Q: A helix glutamate held between binder arginines stands out at this site on a Pedobacter response regulator, and the binder is a nanobody.

The target sequence is: MRKVLIIEDDIDILNVMTTILKDSYHVLPISSPRQWKNDVEEFQPDIAIIDVHLGDEDGINICRELKSNSKTSHIKLVVTSALVIQPERLKEYCDAYLEKPFEIDNFTEIIEDVQLK

The starting nanobody is: QVQLVESGGGLVQAGGSLRLSCAASGYTDGISRMGWYRQAPGKERELVAGIRVRVGETYYADSVKGRFTISRDNAKNTVYLQMNSLKPEDTAVYYCAAKDLAFGGKQYWGQGTQVTVSS

Predicted complex (target, then binder):
Amino acid sequence: MRKVLIIEDDIDILNVMTTILKDSYHVLPISSPRQWKNDVEEFQPDIAIIDVHLGDEDGINICRELKSNSKTSHIKLVVTSALVIQPERLKEYCDAYLEKPFEIDNFTEIIEDVQLK
Amino acid sequence: QVQLVESGGGLVQAGGSLRLSCAASGYTDGISRMGWYRQAPGKERELVAGIRVRVGETYYADSVKGRFTISRDNAKNTVYLQMNSLKPEDTAVYYCAAKDLAFGGKQYWGQGTQVTVSS
């Protein structure tokens, strides 16, 4: 079973994503990015779903760090955001972009497609 | 930056068959779905058949189930629509479509090809 790390500070959204994925994936939901490096090291995710806005932390910076480190660059990255972002700029540091609110079928299909890349 | 090139349309008598082809070129790595839509005069464009390119799942409009078959040639980024037992009501412009779900769900369209089924 593939492993999915979710970093999302909105507890309701985090719970929804976890509920959708838990039957198909081994899911680690975290609501605070404060220890994200340790969380990644201990959990060893195949996929990480990372919200852009995590309080004082920038989720795009987390993506950049994961992509630039040879130990973590294999992790497939899905960026989520409530704000409209130009998707072509995101291709450099993530594998998919998911605008909130999202349709459940689009969410599950994007996660399936990303792991098969 | 995805180009879709359709072929195979034409005039056929009722009960006949046609095979449509759609070749995708350009930046195709992001394509998650490919398929066919059609638009008859005075009607809205409607889904005919589709395929999820990585997992191979197919889906069809009720009006074409059992008569039409979508398939994909993985090596060529090409999808086909085999249309059997054609009826005058299948007369429409058929459009190839491709969708990139990974970055905003952008949809690409071909130019369309006319299918005309005479009685």
């Amino acid at each position: 079973m593939r492993k999915v790390l979710i970093i999302e500070d909105d507890i309701d959204i985090l719970n929804v994503m976890t509920t959708i994925l838990k039957d198909s994936y081994h899911v680690l939901p975290i609501s605070s990015p404060r220890q994200w490096k340790n969380d990644v090291e201990e959990f060893q995710p195949d996929i990480a779903i990372i919200d852009v806005h995590l309080g004082d932390e920038d989720g795009i910076n987390i993506c950049r760090e994961l992509k630039s480190n040879s130990k973590t660059s294999h992790i497939k990255l899905v960026v989520t955001s409530a704000l409209v972002i130009q998707p072509e700029r995101l291709k450099e540091y993530c594998d998919a972009y998911l605008e909130k609110p999202f349709e459940i079928d689009n969410f599950t299909e994007i996660i399936e497609d990303v792991q098969l890349k | 930056q995805v180009q879709l090139v359709e072929s195979g349309g034409g005039l056929v008598q009722a009960g006949g068959s046609l095979r449509l082809s759609c070749a995708a070129s350009g930046y195709t790595d992001g394509i998650s779905r490919m398929g066919w839509y059609r638009q008859a005069p005075g009607k809205e464009r409607e889904l005919v058949a589709g395929i999820r390119v990585r997992v191979g799942e197919t889906y069809y409009a009720d009006s074409v189930k059992g008569r039409f078959t979508i398939s994909r040639d993985n090596a060529k980024n090409t999808v086909y629509l085999q249309m059997n037992s054609l009826k005058p009501e299948d007369t429409a412009v058929y459009y190839c479509a491709a969708k990139d779900l990974a970055f905003g769900g952008k949809q690409y369209w071909g130019q369309g090809t006319q299918v005309t089924v005479s009685s």

How do they meet?

A: All structures and binding effects here are computed predictions, not laboratory measurements. Numbering runs sequentially along each chain, with no antibody scheme. That glutamate is target Glu109, which pairs with binder Arg33 and Arg52. Its helix also presents Glu112, Asp113 and Leu116, with Lys117 just beyond. Alongside, the binder's CDR3 loop meets the target strand at Ala96 and Tyr97.

Q: Taking this design as the baseline, what do Arg54Glu and Val55Trp do together in CDR2?

A: Arg54 lies against target Asp113, Leu116 and Lys117, forming a salt bridge with Asp113, while Val55 grazes Leu116. Predicted affinity is lower, so neither mutation is kept. The mutant has no reliable pose. Glutamate may be repelled by Asp113, though the bulky tryptophan could also contribute.

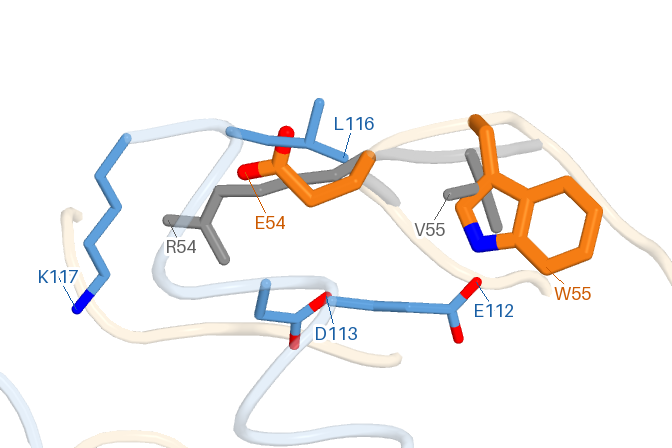
Arg54Glu and Val55Trp are overlaid on the baseline pose, with old side chains gray, new ones orange, and target Glu112, Asp113, Leu116 and Lys117 blue. Dashes in these pictures mark polar contacts in a single prediction; a bond that most other predictions lack is treated as absent in the text.

Q: What about Tyr27Trp with Phe103Tyr?

A: Tyr27 in CDR1 brushes target Lys91. Phe103 in CDR3 nestles among target Pro87, Leu90, Lys91 and Cys94 through Tyr97. This mutant comes out behind in the prediction and is dropped. Its placement is uncertain. A hydroxyl may be awkward to bury in that patch, but the two mutations cannot be separated.

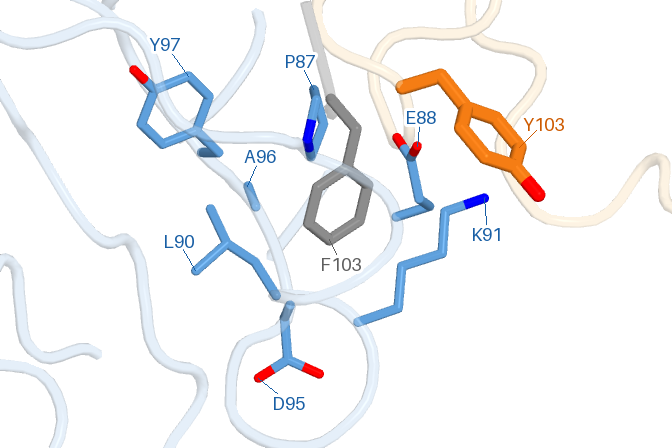
Phe103Tyr is overlaid on the baseline pose near target Pro87, Leu90, Lys91 and Tyr97.

Q: And Arg54Trp alone?

A: The arginine pairs with target Asp113 and rests on Leu116, close to the like charge of Lys117. Predicted affinity is lower, and the baseline stands. No dependable pose emerges. Losing the salt bridge plausibly costs more than the ring offers in this design.

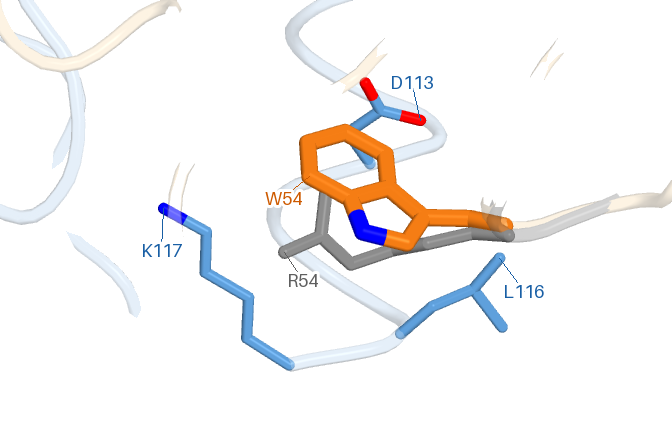
Arg54Trp is overlaid on the baseline pose beside target Asp113, Leu116 and Lys117.

Q: How do Ala102His and Gly105Pro fare in CDR3?

A: Ala102 touches target Ala96 and shares a backbone hydrogen bond with Tyr97; Gly105 has no lasting contact. The pair comes out ahead in the prediction and joins the baseline. His102 keeps alanine's contacts and reaches target Asp113 and Lys117. Binder Leu101 gains contact with target Asn106, while binder Arg54 loses its salt bridge. Histidine's reach may help, and Pro105, still clear of the target, may stiffen the loop.

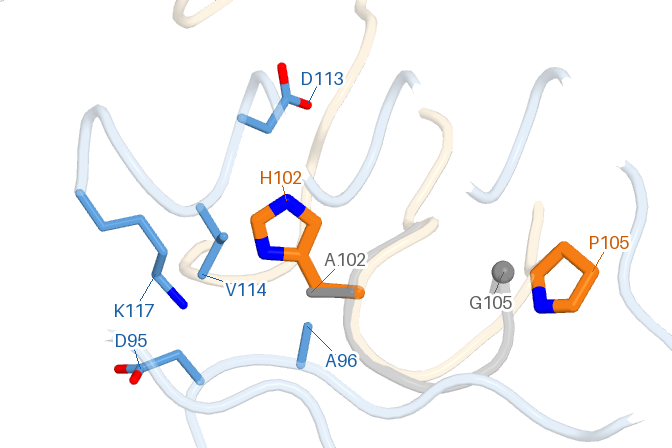
Ala102His and Gly105Pro are shown with target Ala96, Asp113 and Lys117.

Q: What happens with Tyr27Val and Ser32Asp in CDR1?

A: Tyr27 now rests on target Lys91, and Ser32 lightly touches target Glu109 and Asp113. Predicted affinity is much lower, so both are discarded. The mutant cannot be placed with confidence. Aspartate could crowd and repel those acids, and removing the tyrosine ring may add to the cost.

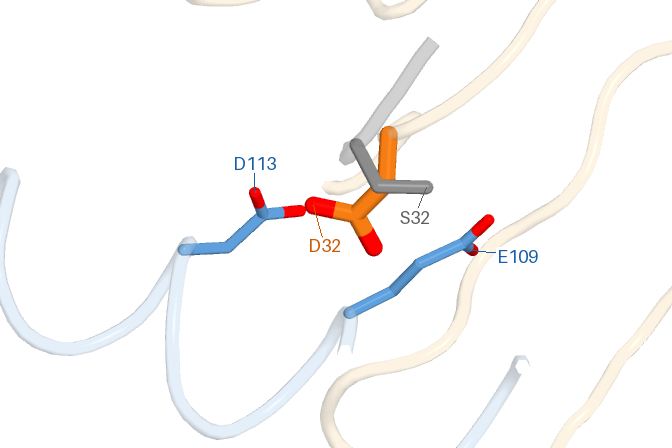
Ser32Asp is shown beside target Glu109 and Asp113.

Q: And Tyr27Ala combined with Arg52Gln?

A: Tyr27 leans on target Lys91, while Arg52 in CDR2 forms salt bridges with target Glu109, Glu112 and Asp113. The mutant falls far behind in the prediction, leaving the baseline unchanged. Its pose is unresolved. Neutral glutamine cannot balance that acidic cluster, a likely cause, although the alanine may matter too.

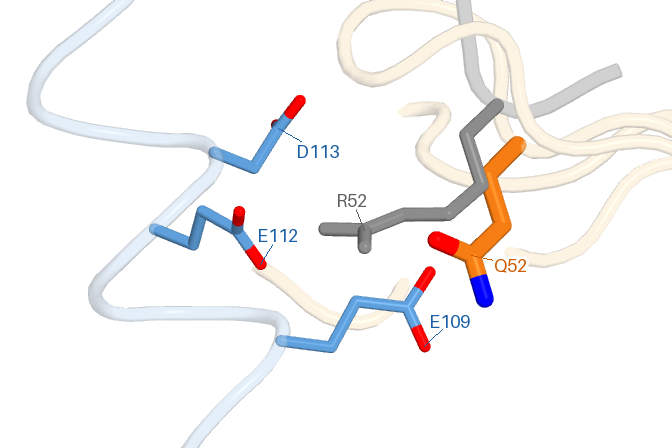
Arg52Gln appears with target Glu109, Glu112 and Asp113.

Q: What does Lys99Arg do?

A: Lys99 in CDR3 only just reaches target Asn106. Predicted affinity is higher, and the mutation is carried forward. Arg99 hydrogen-bonds to Asn106, probably because its longer side chain brings a donor within range. Binder His102 also gains a hydrogen bond to target Asp113, while binder Phe103 loses contact with target Tyr97.

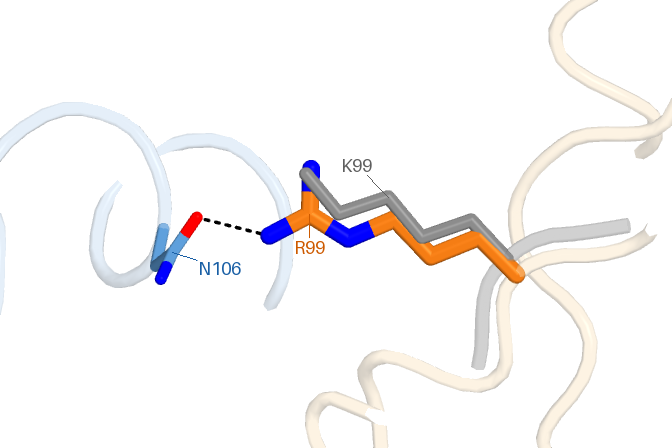
Lys99Arg is shown next to target Asn106.

Q: What about Gln107Glu, further along CDR3?

A: Gln107 makes no consistent contact with the target. Predicted affinity is about the same, and the baseline keeps glutamine. Glutamate finds no steady partner either, so its charge is presumably too distant to matter.

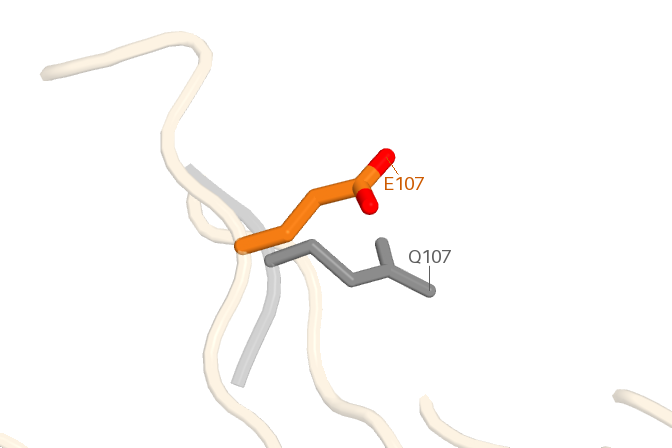
Gln107Glu is shown with no target residue close enough to draw.

Q: How does Phe103His compare?

A: The phenyl ring sits against target Pro87, Lys91, Cys94, Asp95 and Ala96. With histidine, predicted affinity is much lower, so phenylalanine stays. No trustworthy pose is found. A smaller, more polar ring probably covers this patch's nonpolar surfaces poorly.

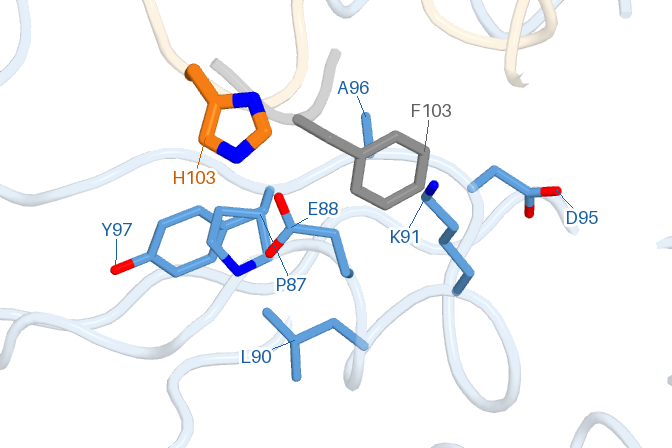
Phe103His is overlaid on the baseline pose near target Pro87, Lys91, Asp95 and Ala96.

Q: And His102Val next door?

A: His102 touches target Ala96, hydrogen-bonds to Asp113 and Lys117, and pairs with the backbone of Tyr97. Valine comes out far behind in the prediction and is not kept. It retains the strand contacts but reaches neither Asp113 nor Lys117. Binder Arg54 regains its salt bridge, while binder Arg52 loses its bridge to target Glu109 and binder Phe103 leaves target Cys94. Histidine's value seems to lie in spanning strand and helix.

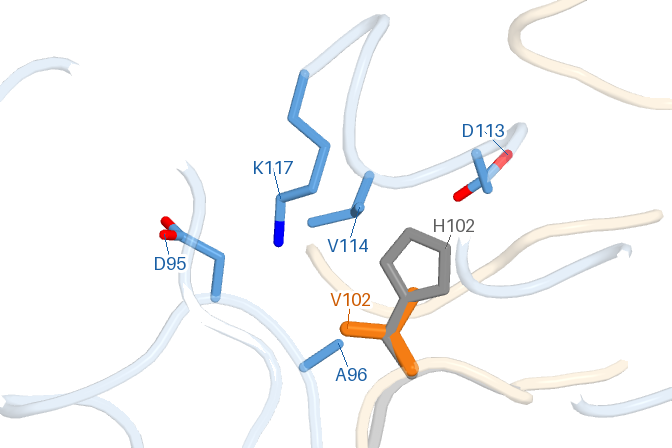
His102Val appears with target Ala96, Asp113 and Lys117.

Q: What does Arg54Trp do on the present baseline?

A: Arg54 still lies along target Asp113, Leu116 and the like-charged Lys117, but without a salt bridge. Predicted affinity is much higher, and this mutant becomes the baseline. Trp54 covers the same residues with a broad, neutral ring. The same mutation comes out behind in the prediction for the starting design, where it removes a salt bridge. With that bridge already gone, tryptophan may relieve repulsion and improve packing at little cost.

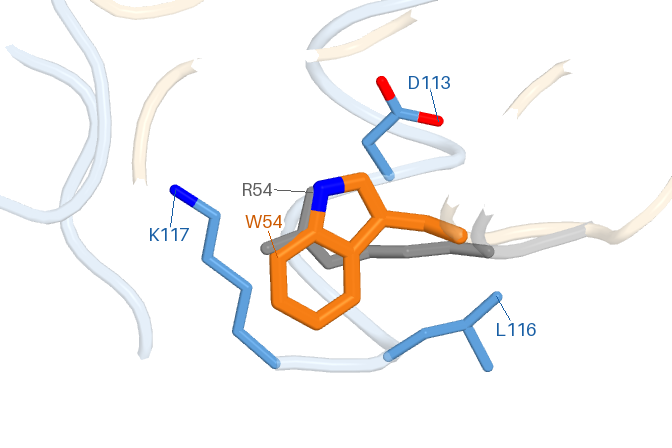
Arg54Trp is shown against target Asp113, Leu116 and Lys117.

Q: What about Leu101Val together with His102Ser?

A: Leu101 in CDR3 rests on target Asn106, Glu109 and Ile110, while His102 links the target strand to Asp113 and Lys117. The pair lands far behind in the prediction and is dropped. No clear pose results. Shortening adjacent side chains may hollow out the interface, though each one's share is unknown.

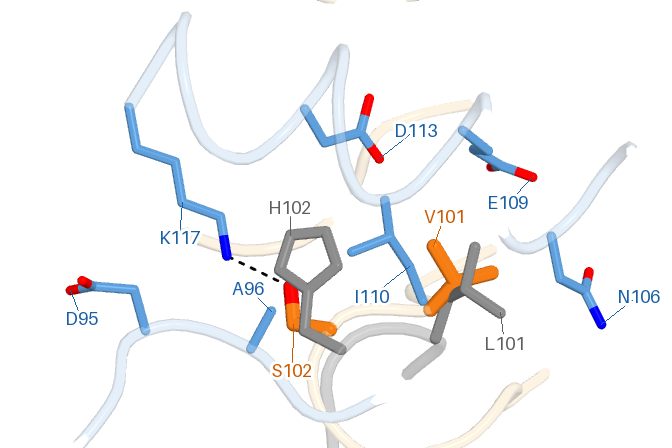
Leu101Val and His102Ser appear with target Ala96, Asn106, Glu109, Ile110, Asp113 and Lys117.

Q: And Arg52Gln by itself?

A: Arg52 still bridges to target Glu109, Glu112 and Asp113. Predicted affinity is much lower, so arginine remains. Gln52 touches target Leu116 instead, and the nanobody shifts: binder Ser32 gains a hydrogen bond to target Asp113, binder Trp54 leaves that aspartate, and binder Leu101 leaves target Asn106. This isolated mutation suggests that the positive charge anchors the binder on the acidic helix.

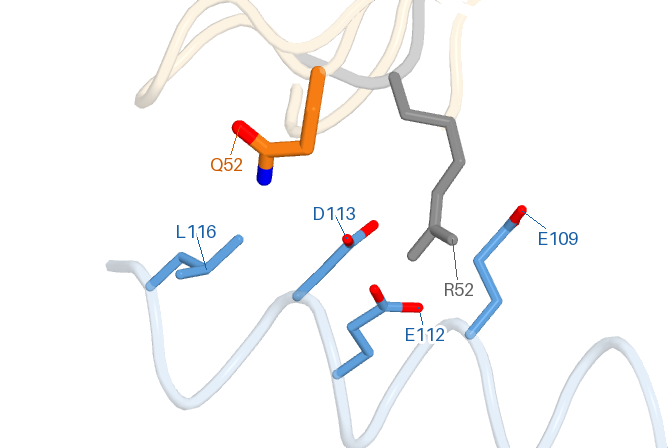
Arg52Gln is shown with target Glu109, Glu112, Asp113 and Leu116.

Q: How does Ser32Lys fare?

A: Ser32 skims target Glu109 and Asp113. Lysine comes out far behind in the prediction and is set aside. The mutant has no well-defined pose. Although the charge complements those acids, there may be too little room for a long side chain.

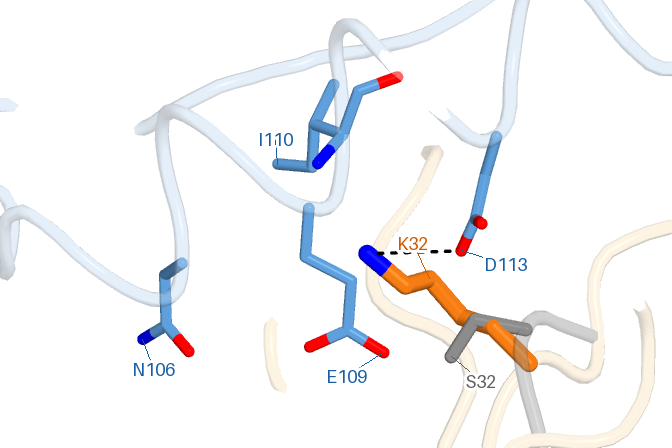
Ser32Lys appears near target Asn106, Glu109, Ile110 and Asp113.

Q: And Ser32Arg?

A: It replaces the same serine at the edge of the target's acids. Predicted affinity is again much lower, and the baseline holds. The placement is unreliable. Bulk is a plausible cause, perhaps compounded by adding positive charge where binder Arg33 and Arg52 already engage target Glu109.

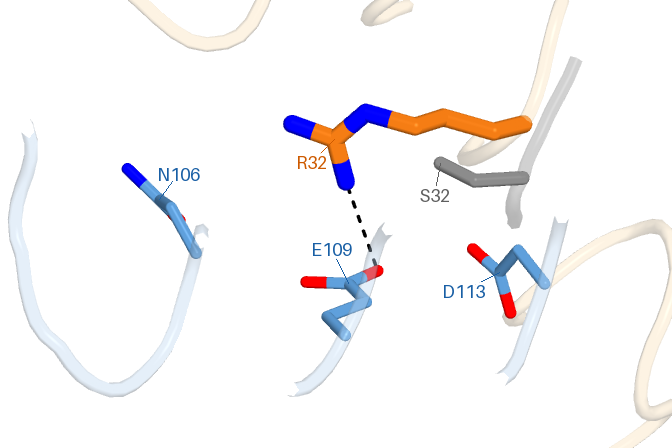
Ser32Arg appears near target Asn106, Glu109 and Asp113.

Q: What comes of Trp54Tyr with Phe103Ser?

A: Trp54 covers target Asp113, Leu116 and Lys117, and Phe103 now contacts target Leu90, Lys91 and Cys94 through Ala96. The prediction puts this mutant far behind, and neither mutation is kept. Tyr54 keeps tryptophan's partners, but Ser103 merely grazes target Pro87. Binder Leu101 trades target Asn106 and Glu109 for Ala96, Tyr97 and Lys117. Losing the phenyl ring probably rearranges CDR3, although a cost from tyrosine cannot be excluded.

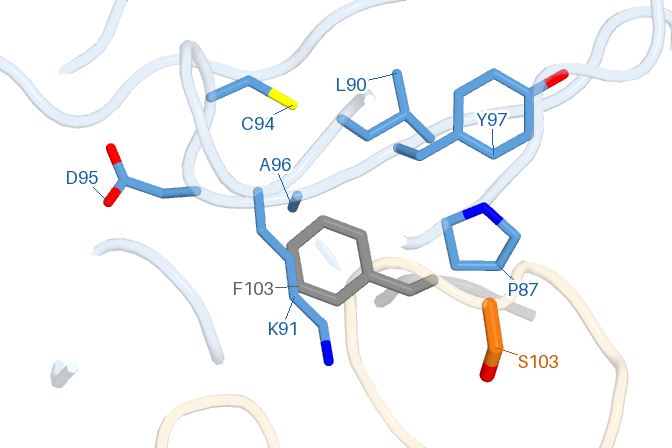
Phe103Ser is shown with target Pro87, Leu90, Lys91, Cys94 and Ala96.

Q: What does Ser32Thr do?

A: Serine's contact with target Glu109 and Asp113 is marginal. With threonine, predicted affinity is lower, so serine stays. Thr32 touches the same acids just as lightly, and binder His102 gains contact with target Ile110. These contacts do not explain the loss.

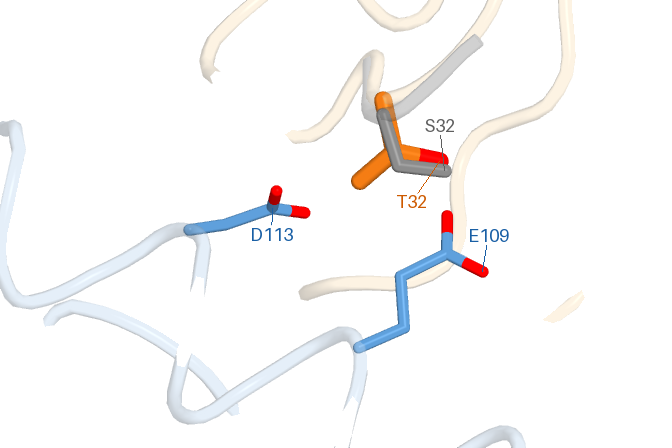
Ser32Thr is shown beside target Glu109 and Asp113.

Q: And Ser32Phe?

A: Again the serine only brushes target Glu109 and Asp113. This mutant comes out far behind in the prediction and is discarded. It settles into no convincing pose. Since basic, aromatic and branched replacements all lower predicted affinity, limited space is the simplest inference.

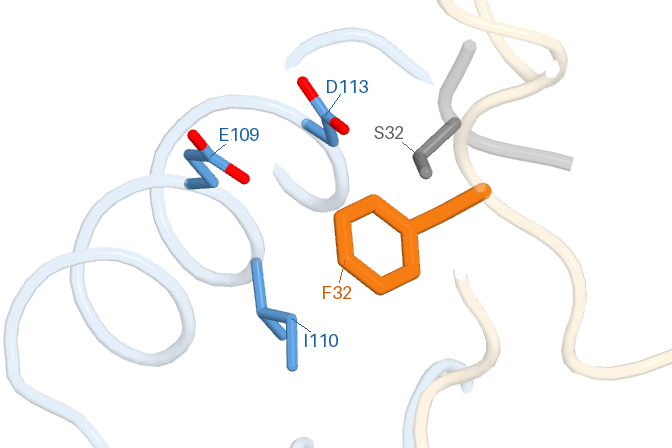
Ser32Phe appears with target Glu109, Ile110 and Asp113.

Q: What about Leu101Val alone?

A: Leu101 lies across target Asn106, Glu109 and Ile110. Predicted affinity is lower, and leucine is retained. Val101 keeps Asn106 and Ile110 but loses Glu109, which now hydrogen-bonds to binder Ser32. Binder Arg99 also loses its bond to target Asn106. Valine seems too short to fill the space. The larger loss when His102Ser accompanies it suggests that the serine carries its own cost.

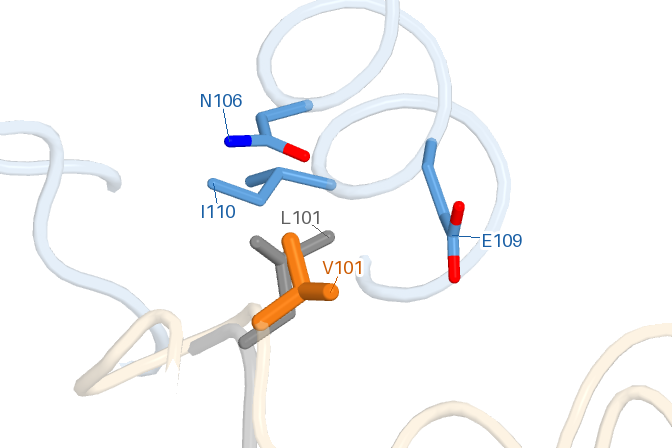
Leu101Val is shown against target Asn106, Glu109 and Ile110.

Q: Which design is best overall?

A: It carries Arg54Trp, Lys99Arg, Ala102His and Gly105Pro. Its predicted affinity is much higher than the starting nanobody's, and its interface is modelled with confidence.

Its sequence is: QVQLVESGGGLVQAGGSLRLSCAASGYTDGISRMGWYRQAPGKERELVAGIRVWVGETYYADSVKGRFTISRDNAKNTVYLQMNSLKPEDTAVYYCAARDLHFGPKQYWGQGTQVTVSS

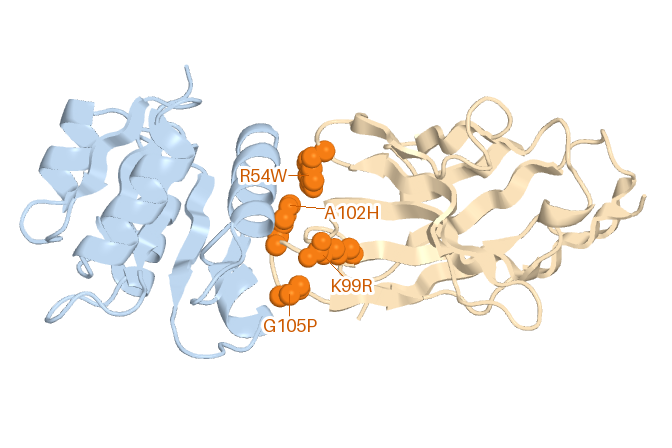
The whole final complex shows the target in pale blue and the binder in pale orange, with side chains that differ from the start as orange spheres.

Q: So what does this target want from a binder?

A: The predictions favor precisely placed positive charge facing the acidic helix. Binder Arg52 meets target Glu109, Glu112 and Asp113, supported by binder Arg33, whose role rests on contacts alone. Toward the helix's end, they favor tryptophan at binder position 54 over target Leu116 and Lys117, but only with the mutated CDR3, so a mutation can deserve another look once its surroundings change.

In CDR3, they favor arginine at 99 to hydrogen-bond with target Asn106, leucine at 101 to lie along the helix, and histidine at 102 to reach target Asp113 and Lys117 while its backbone pairs with Tyr97. Binder position 103 suits a nonpolar aromatic ring, set against target Leu90, Lys91 and Cys94 through Ala96.

They disfavor neutralizing binder Arg52, shortening Leu101 or His102, making Phe103 smaller or more polar, and enlarging Ser32, even with a charge that looks complementary to the target.